Interviewer: Which surface of the target does the binder cover?

Designer: The target is a DinB-like domain-containing protein from unclassified Chloroflexota. The binder, a 71-residue helical minibinder, covers neighbouring helices and a loop near the target's N-terminus, where aromatic and aliphatic side chains lie among charged ones. All structures and binding changes here come from computer prediction, not laboratory measurement.

Interviewer: The target sequence is: MSPRFAPEYDEGRWLLKALREAAYELEAQLWGLDEAELRWRLADDAWCLKEIAAHLRDCEEHFLQSLELVVFQEQARIPAFDADALVLERDYREIDLEGALEGFAYLRHRAVNLLWSMAPDWERTGLHPYLGPVSIAQLARQQSEHDLEHLWQARRLRERLAERTPSSR

The starting binder is: MTDPEKVTEYVRQARKLFLFAMVFASDDDDELHDAARTFYADVLAAADNGTPPEDIRRMVNDFARYLEERF

Each round edits the best design so far. What does Val23Thr/Leu67Phe do?

Designer: It is predicted to weaken binding greatly. The binder's Val23, in helix 1, sits against the target's Glu25, Leu148, Leu151 and Trp152, while its Leu67, in helix 3, meets the target's Trp14. The variant has no reliable placement, so either edit could be responsible.

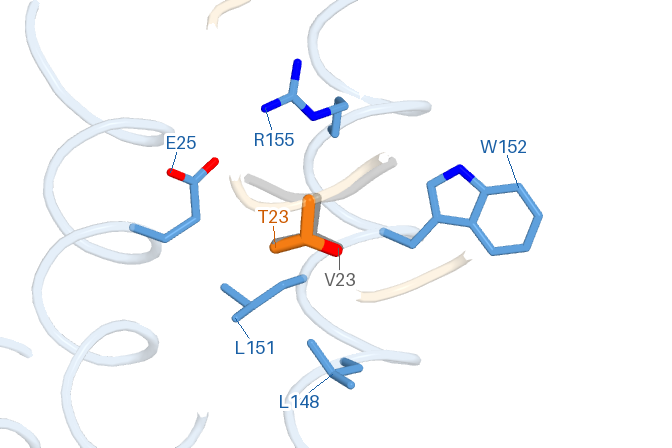
Val23Thr near the target's Leu148, Leu151 and Trp152, with the old side chain gray, the new one orange and target residues blue. Throughout, dashed lines are the polar contacts of just the one model drawn; only those that persist from model to model count as bonds in the text.

Interviewer: And Glu9Gln/Leu17Val, both in helix 1?

Designer: That ranks worse. Gln9 removes a likely repulsion from the target's Glu11 but makes no lasting contact. Leu17 touches the target's Tyr9 and Trp14, whereas the shorter valine reaches only Tyr9. Losing that nonpolar contact may contribute.

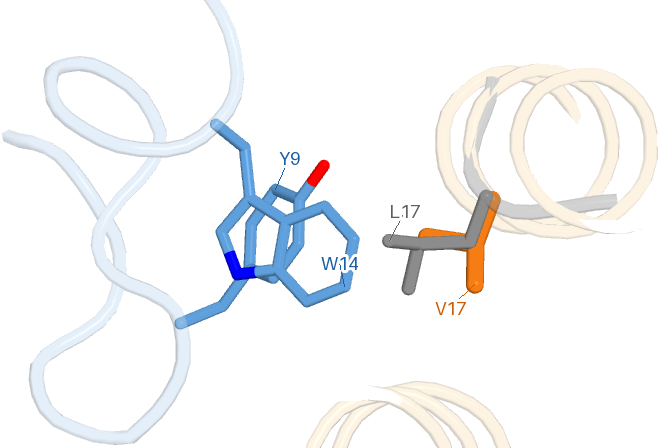
Leu17Val beside the target's Tyr9 and Trp14.

Interviewer: What about Leu17Phe/Val60Ile?

Designer: This is a better predicted binder and becomes the best design so far. Phe17 keeps the target's Tyr9 and Trp14 as partners, and its ring plausibly suits those aromatics. Ile60, in helix 3, only grazes Tyr9, which valine rested against. The binder's Gln13 now hydrogen bonds to Tyr9, and its Glu9 no longer sits close to the target's Glu11. The edits share the credit.

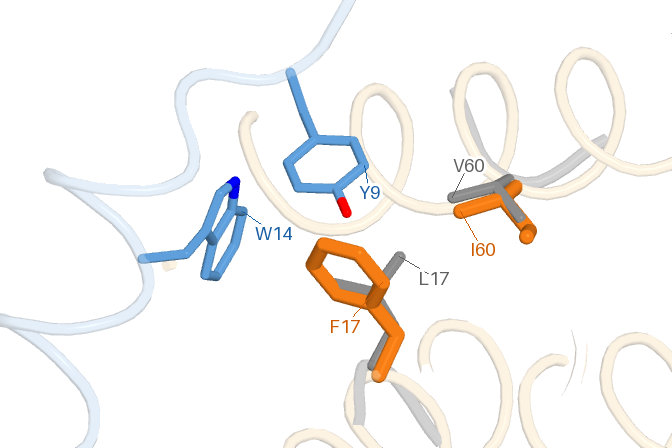
Leu17Phe and Val60Ile with the target's Tyr9 and Trp14.

Interviewer: With those carried forward, how does Arg12Met/Arg15His fare?

Designer: Predicted affinity decreases sharply. These helix 1 arginines form salt bridges with the target's Glu145 and Glu149, respectively, and neither replacement holds a steady contact. Methionine is neutral and histidine mostly so, which probably leaves that acidic patch poorly matched.

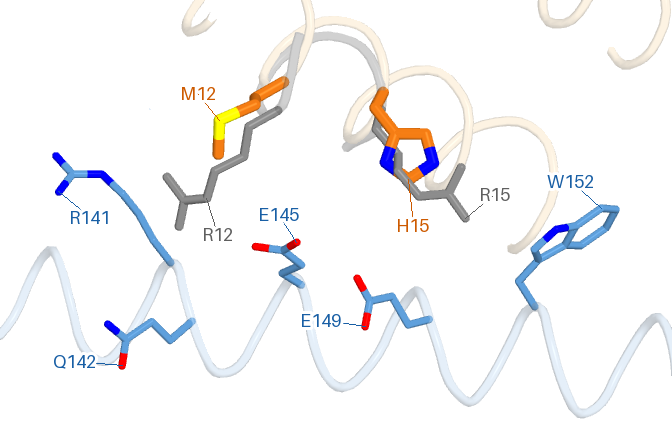
Arg12Met and Arg15His facing the target's Arg141, Glu145 and Glu149.

Interviewer: And Arg15Leu/Leu19Tyr?

Designer: Predicted binding is much weaker. Leu15 cannot replace arginine's salt bridge to the target's Glu149. Further along helix 1, Leu19 lies against the target's Leu148, Glu149 and Trp152, and tyrosine keeps only Leu148 and Trp152. Both positions thus let go of Glu149, a possible cause.

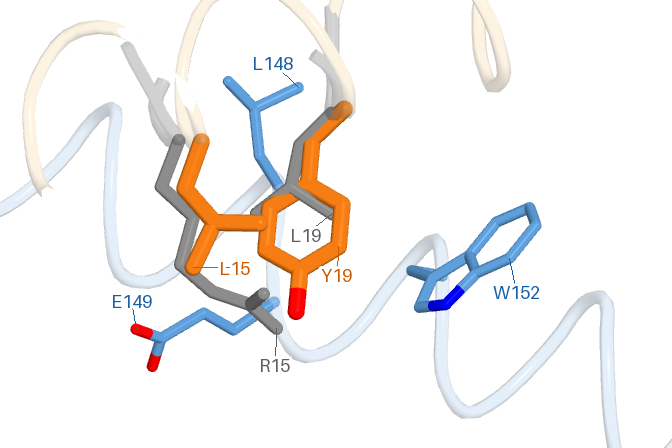
Arg15Leu and Leu19Tyr with the target's Leu148, Glu149 and Trp152.

Interviewer: What happens with Leu19Gly/Ala64Met?

Designer: It ranks far worse, and the binder's position becomes uncertain. Glycine removes the side chain covering the target's Leu148 and Trp152, and tends to loosen helices. Methionine adds bulk in helix 3, where Ala64 meets the target's Tyr9. Either could disrupt the fit.

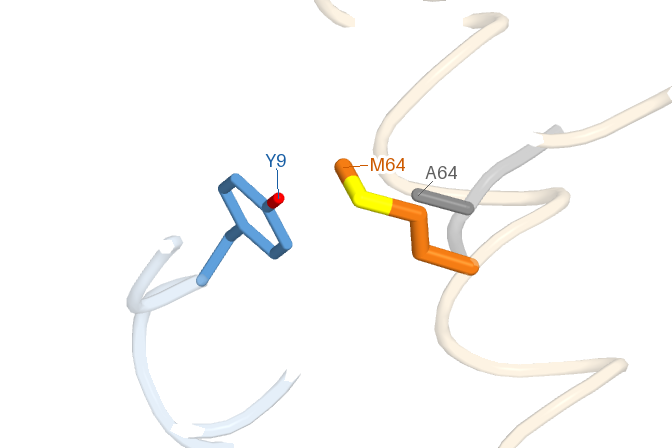
Ala64Met next to the target's Tyr9.

Interviewer: How about Phe20Thr/Leu67Phe?

Designer: That is a far poorer predicted binder, with no dependable arrangement on the target. Phe20, in helix 1, spans the target's Trp14, Lys17 and Ala18, a stretch that small, polar threonine is unlikely to cover. But Leu67Phe, beside Trp14, also appears in round one's unsettled variant and may contribute.

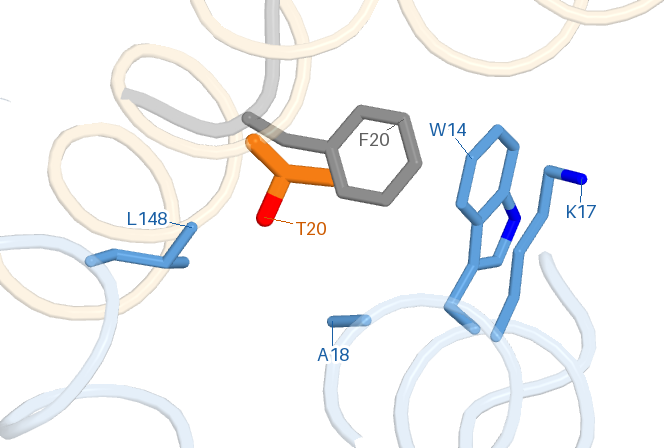
Phe20Thr near the target's Trp14, Lys17 and Ala18, with the variant laid onto the earlier design's pose.

Interviewer: And Met22Val/Val23Met, at the end of helix 1?

Designer: The pair is predicted to weaken binding considerably. Val22 retains methionine's contact with the target's Trp152, and Met23 keeps valine's partners, the target's Glu25, Leu151, Trp152 and Arg155. However, the binder's Asp27 loses its salt bridge to Arg155, and its Lys16 the one to the target's Glu11. The reshaped side chains may shift the helix.

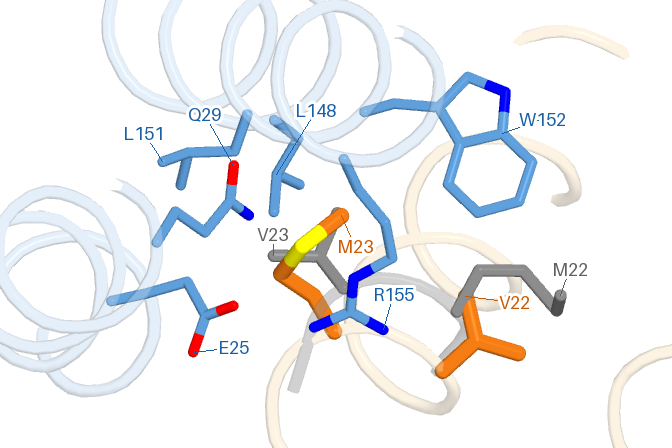
Met22Val and Val23Met by the target's Glu25, Leu151, Trp152 and Arg155.

Interviewer: What does Phe24Leu/Arg58Lys give?

Designer: A large decrease in predicted affinity. Phe24, in helix 1, contacts the target's Ala18, Glu21, Ala22, Glu25 and Leu148, and leucine falls short of Ala22. Position 58, in helix 3, has no lasting target contact with either side chain, so I suspect the missing ring.

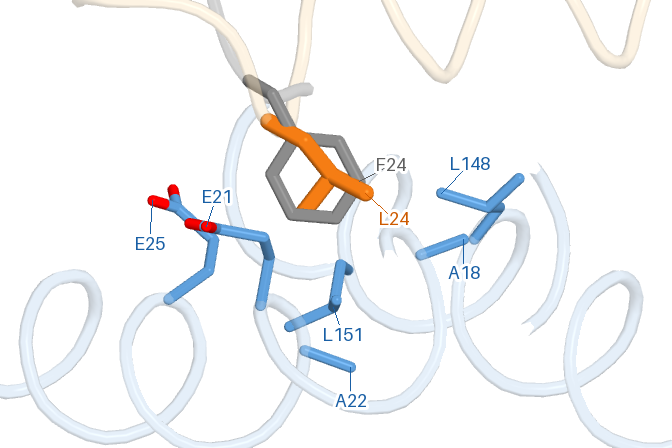
Phe24Leu among the target's Ala18, Glu21, Ala22, Glu25 and Leu148.

Interviewer: And Phe24Tyr/Asn61Leu?

Designer: It ranks much worse. Tyr24 keeps phenylalanine's partners, reaches the target's Leu151 and hydrogen bonds to the backbone of its Ala18. In helix 3, position 61 trades the target's Pro7 for Ala6. Elsewhere, the binder's Gln13 loses its hydrogen bond to the target's Tyr9, but the contacts don't clearly explain so large a drop.

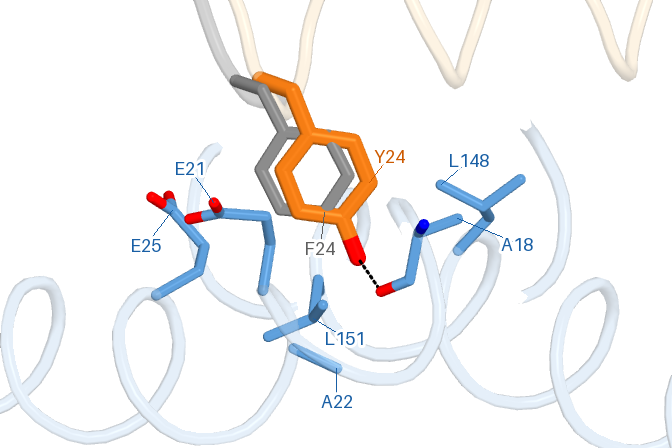
Phe24Tyr with the target's Ala18, Ala22, Leu148 and Leu151.

Interviewer: How does Phe24Ile/Phe71Leu compare?

Designer: Predicted binding is weaker. Ile24 keeps the target's Glu21 and Glu25 but gives up Ala18, Ala22 and Leu148. At the binder's C-terminus, Phe71 touches the target's Lys17 and hydrogen bonds to it through the backbone, while Leu71 makes no steady contact. Both losses plausibly matter.

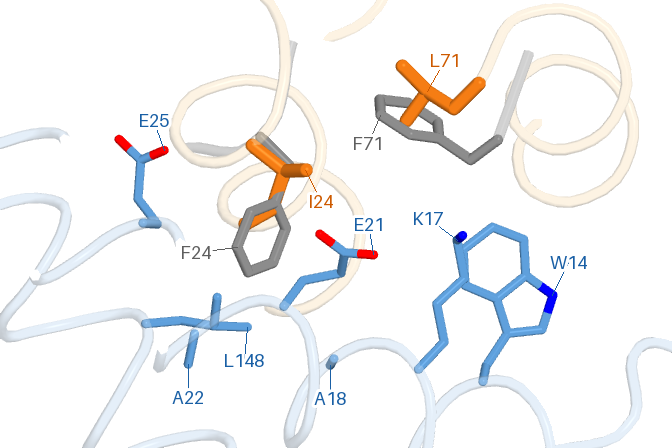
Phe24Ile and Phe71Leu with the target's Lys17, Ala18, Glu21 and Glu25.

Interviewer: What about Phe20Tyr/Val23Trp?

Designer: Predicted affinity decreases steeply, and no trustworthy binding arrangement emerges. Tyrosine brings a hydroxyl to the site by the target's Trp14 and Ala18, and tryptophan is far bulkier than the valine beside the target's Leu151 and Trp152. Crowding is plausible, though unconfirmed.

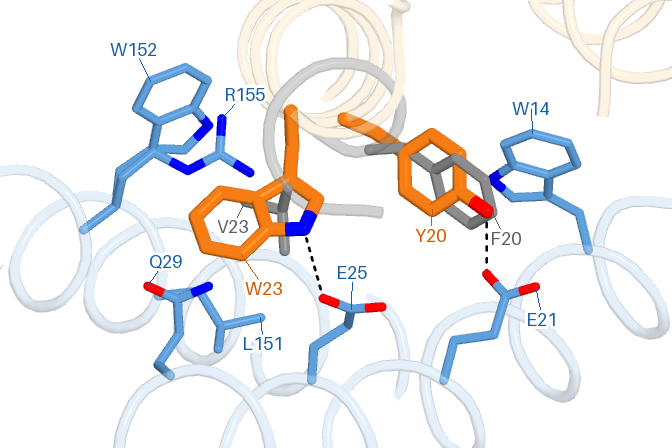
Phe20Tyr and Val23Trp near the target's Trp14, Leu151 and Trp152.

Interviewer: And Arg15Lys/Arg65Ala?

Designer: Predicted binding is essentially unchanged, so the best design so far stays. Lys15 preserves the salt bridge with the target's Glu149, which histidine and leucine lose, suggesting that positive charge is what counts. Arg65, in helix 3, has no steady target partner here, and alanine merely brushes the target's Ala6.

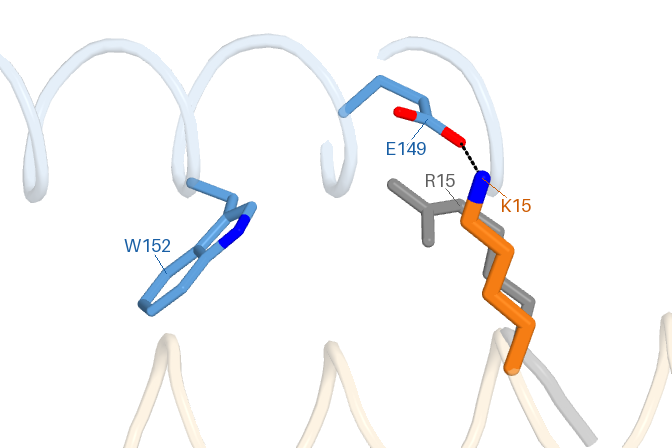
Arg15Lys beside the target's Glu149 and Trp152.

Interviewer: What comes of Lys16Tyr/Glu68Asp?

Designer: Predicted affinity increases, and both edits are carried forward. In helix 1, Lys16 forms a salt bridge with the target's Glu11. Tyrosine instead nestles against the target's Leu15, Ser144, Glu145 and Leu148, and hydrogen bonds to Ser144. Asp68, in helix 3, keeps glutamate's salt bridge to the target's Arg13 and its contact with Trp14. Tyr16 is the likelier source of the gain, though it isn't tested alone.

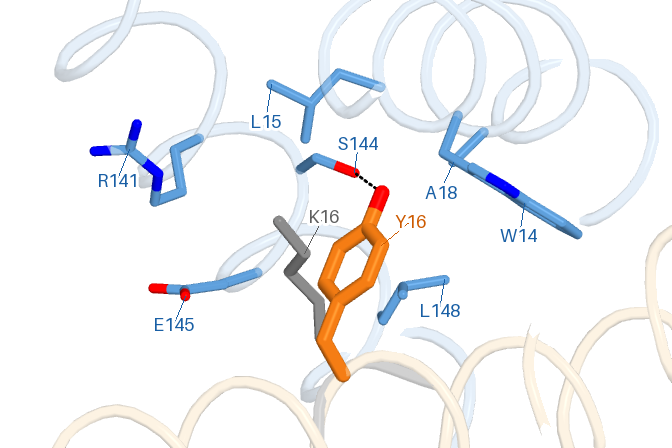
Lys16Tyr among the target's Leu15, Ser144, Glu145 and Leu148.

Interviewer: On that design, what does Phe20Tyr/Phe24Trp do?

Designer: It makes a much poorer predicted binder. Tyr20 keeps the target's Trp14 and Ala18 but loses Lys17, and Trp24 loses the target's Ala22. Both side chains grow yet reach fewer neighbours, which suggests that phenylalanine's shape fits better.

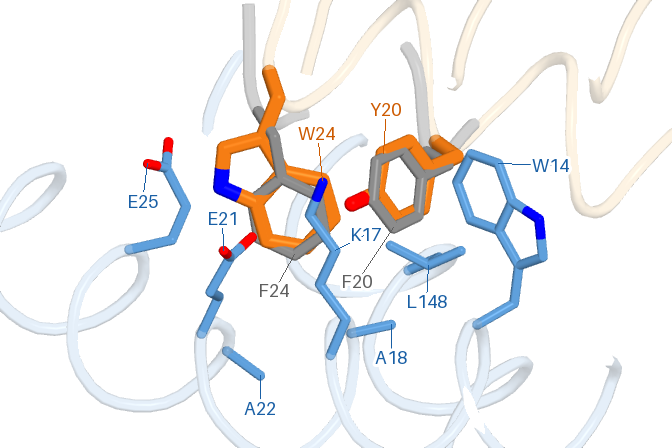
Phe20Tyr and Phe24Trp with the target's Trp14, Lys17, Ala18 and Ala22.

Interviewer: And Phe24Tyr/Ala64Leu?

Designer: This ranks worse. Tyr24 again adds the target's Leu151 and the hydrogen bond to its Ala18 backbone, while Leu64 reaches the target's Trp14 as well as alanine's partner, Tyr9. Meanwhile, the binder's Gln13 loses its hydrogen bond to Tyr9, and its Tyr16 leaves the target's Leu15. The local gains may come at the expense of the wider fit.

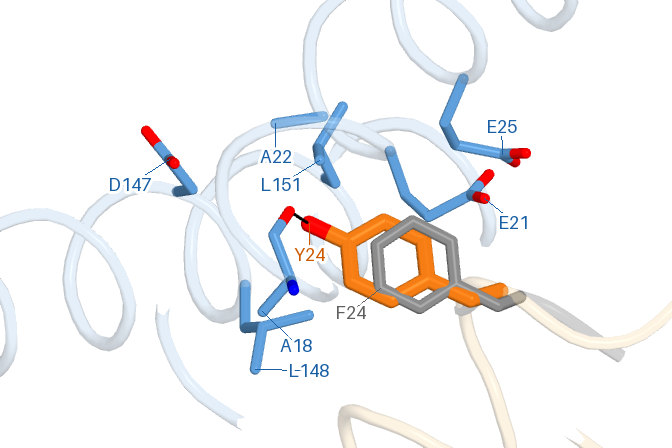
Phe24Tyr beside the target's Ala18, Glu21, Leu148 and Leu151.

Interviewer: How does Arg12Glu/Ile60Trp fare?

Designer: It is predicted to weaken binding. Arg12 lies near the target's like-charged Arg141 but forms a salt bridge with its Glu145. Glutamate engages neither and only skims the target's Arg4. Trp60 spreads over the target's Phe5, Ala6 and Tyr9, where isoleucine hardly reaches Tyr9, but the binder's Gln13 loses its hydrogen bond there. As with Arg12Met, the missing salt bridge may matter.

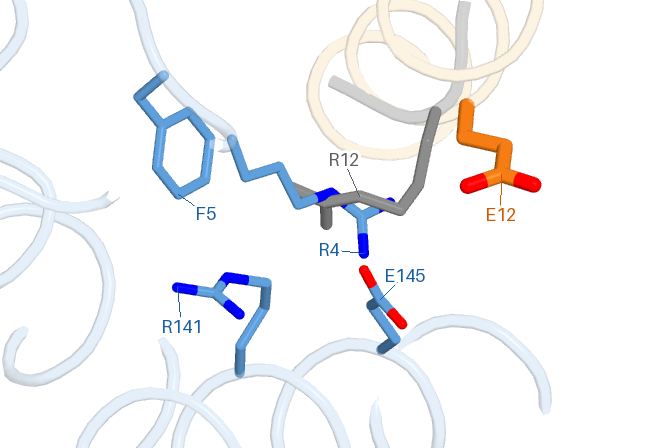
Arg12Glu with the target's Arg4, Arg141 and Glu145.

Interviewer: Which design is best overall?

Designer: The one from round fourteen, carrying Lys16Tyr/Leu17Phe/Val60Ile/Glu68Asp. Its predicted binding is far stronger than the starting design's, and its interface is modelled with confidence.

Its sequence is: MTDPEKVTEYVRQARYFFLFAMVFASDDDDELHDAARTFYADVLAAADNGTPPEDIRRMINDFARYLDERF

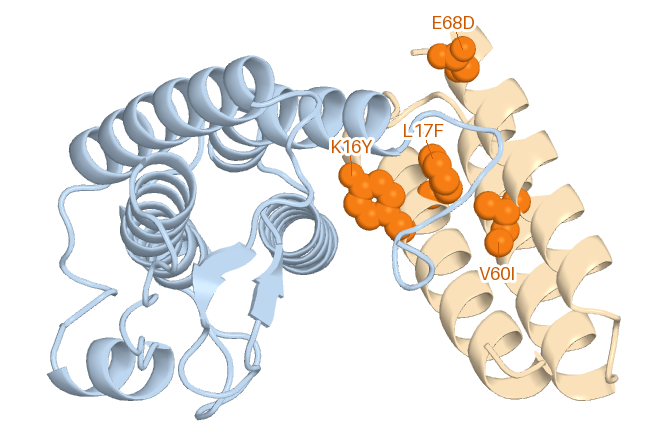
The final complex, with the target pale blue, the binder pale orange and side chains that differ from the start as orange spheres.

Interviewer: What does this target want from a binder?

Designer: The predictions favor a nonpolar face on helix 1, though paired edits make each position's role an inference. The binder's Phe17 and Phe20 cover the target's Tyr9, Trp14 and Ala18, and its Phe24 lies over Ala18 and Ala22. Aliphatic Leu19 and compact Val23 meet the target's Leu148 and Trp152, while Tyr16 offers a ring for Leu15 and a hydroxyl for Ser144.

Around that core, they favor complementary charges: arginine at binder position 12 for the target's Glu145, arginine or lysine at 15 for Glu149, and acidic side chains at 27 and 68 for Arg155 and Arg13. They argue against removing the positive charges at 12 and 15, shrinking 17, replacing 19, 20, 23 or 24, or adding bulk at 64 and 67. Extra contacts at one position are no guarantee of stronger predicted binding.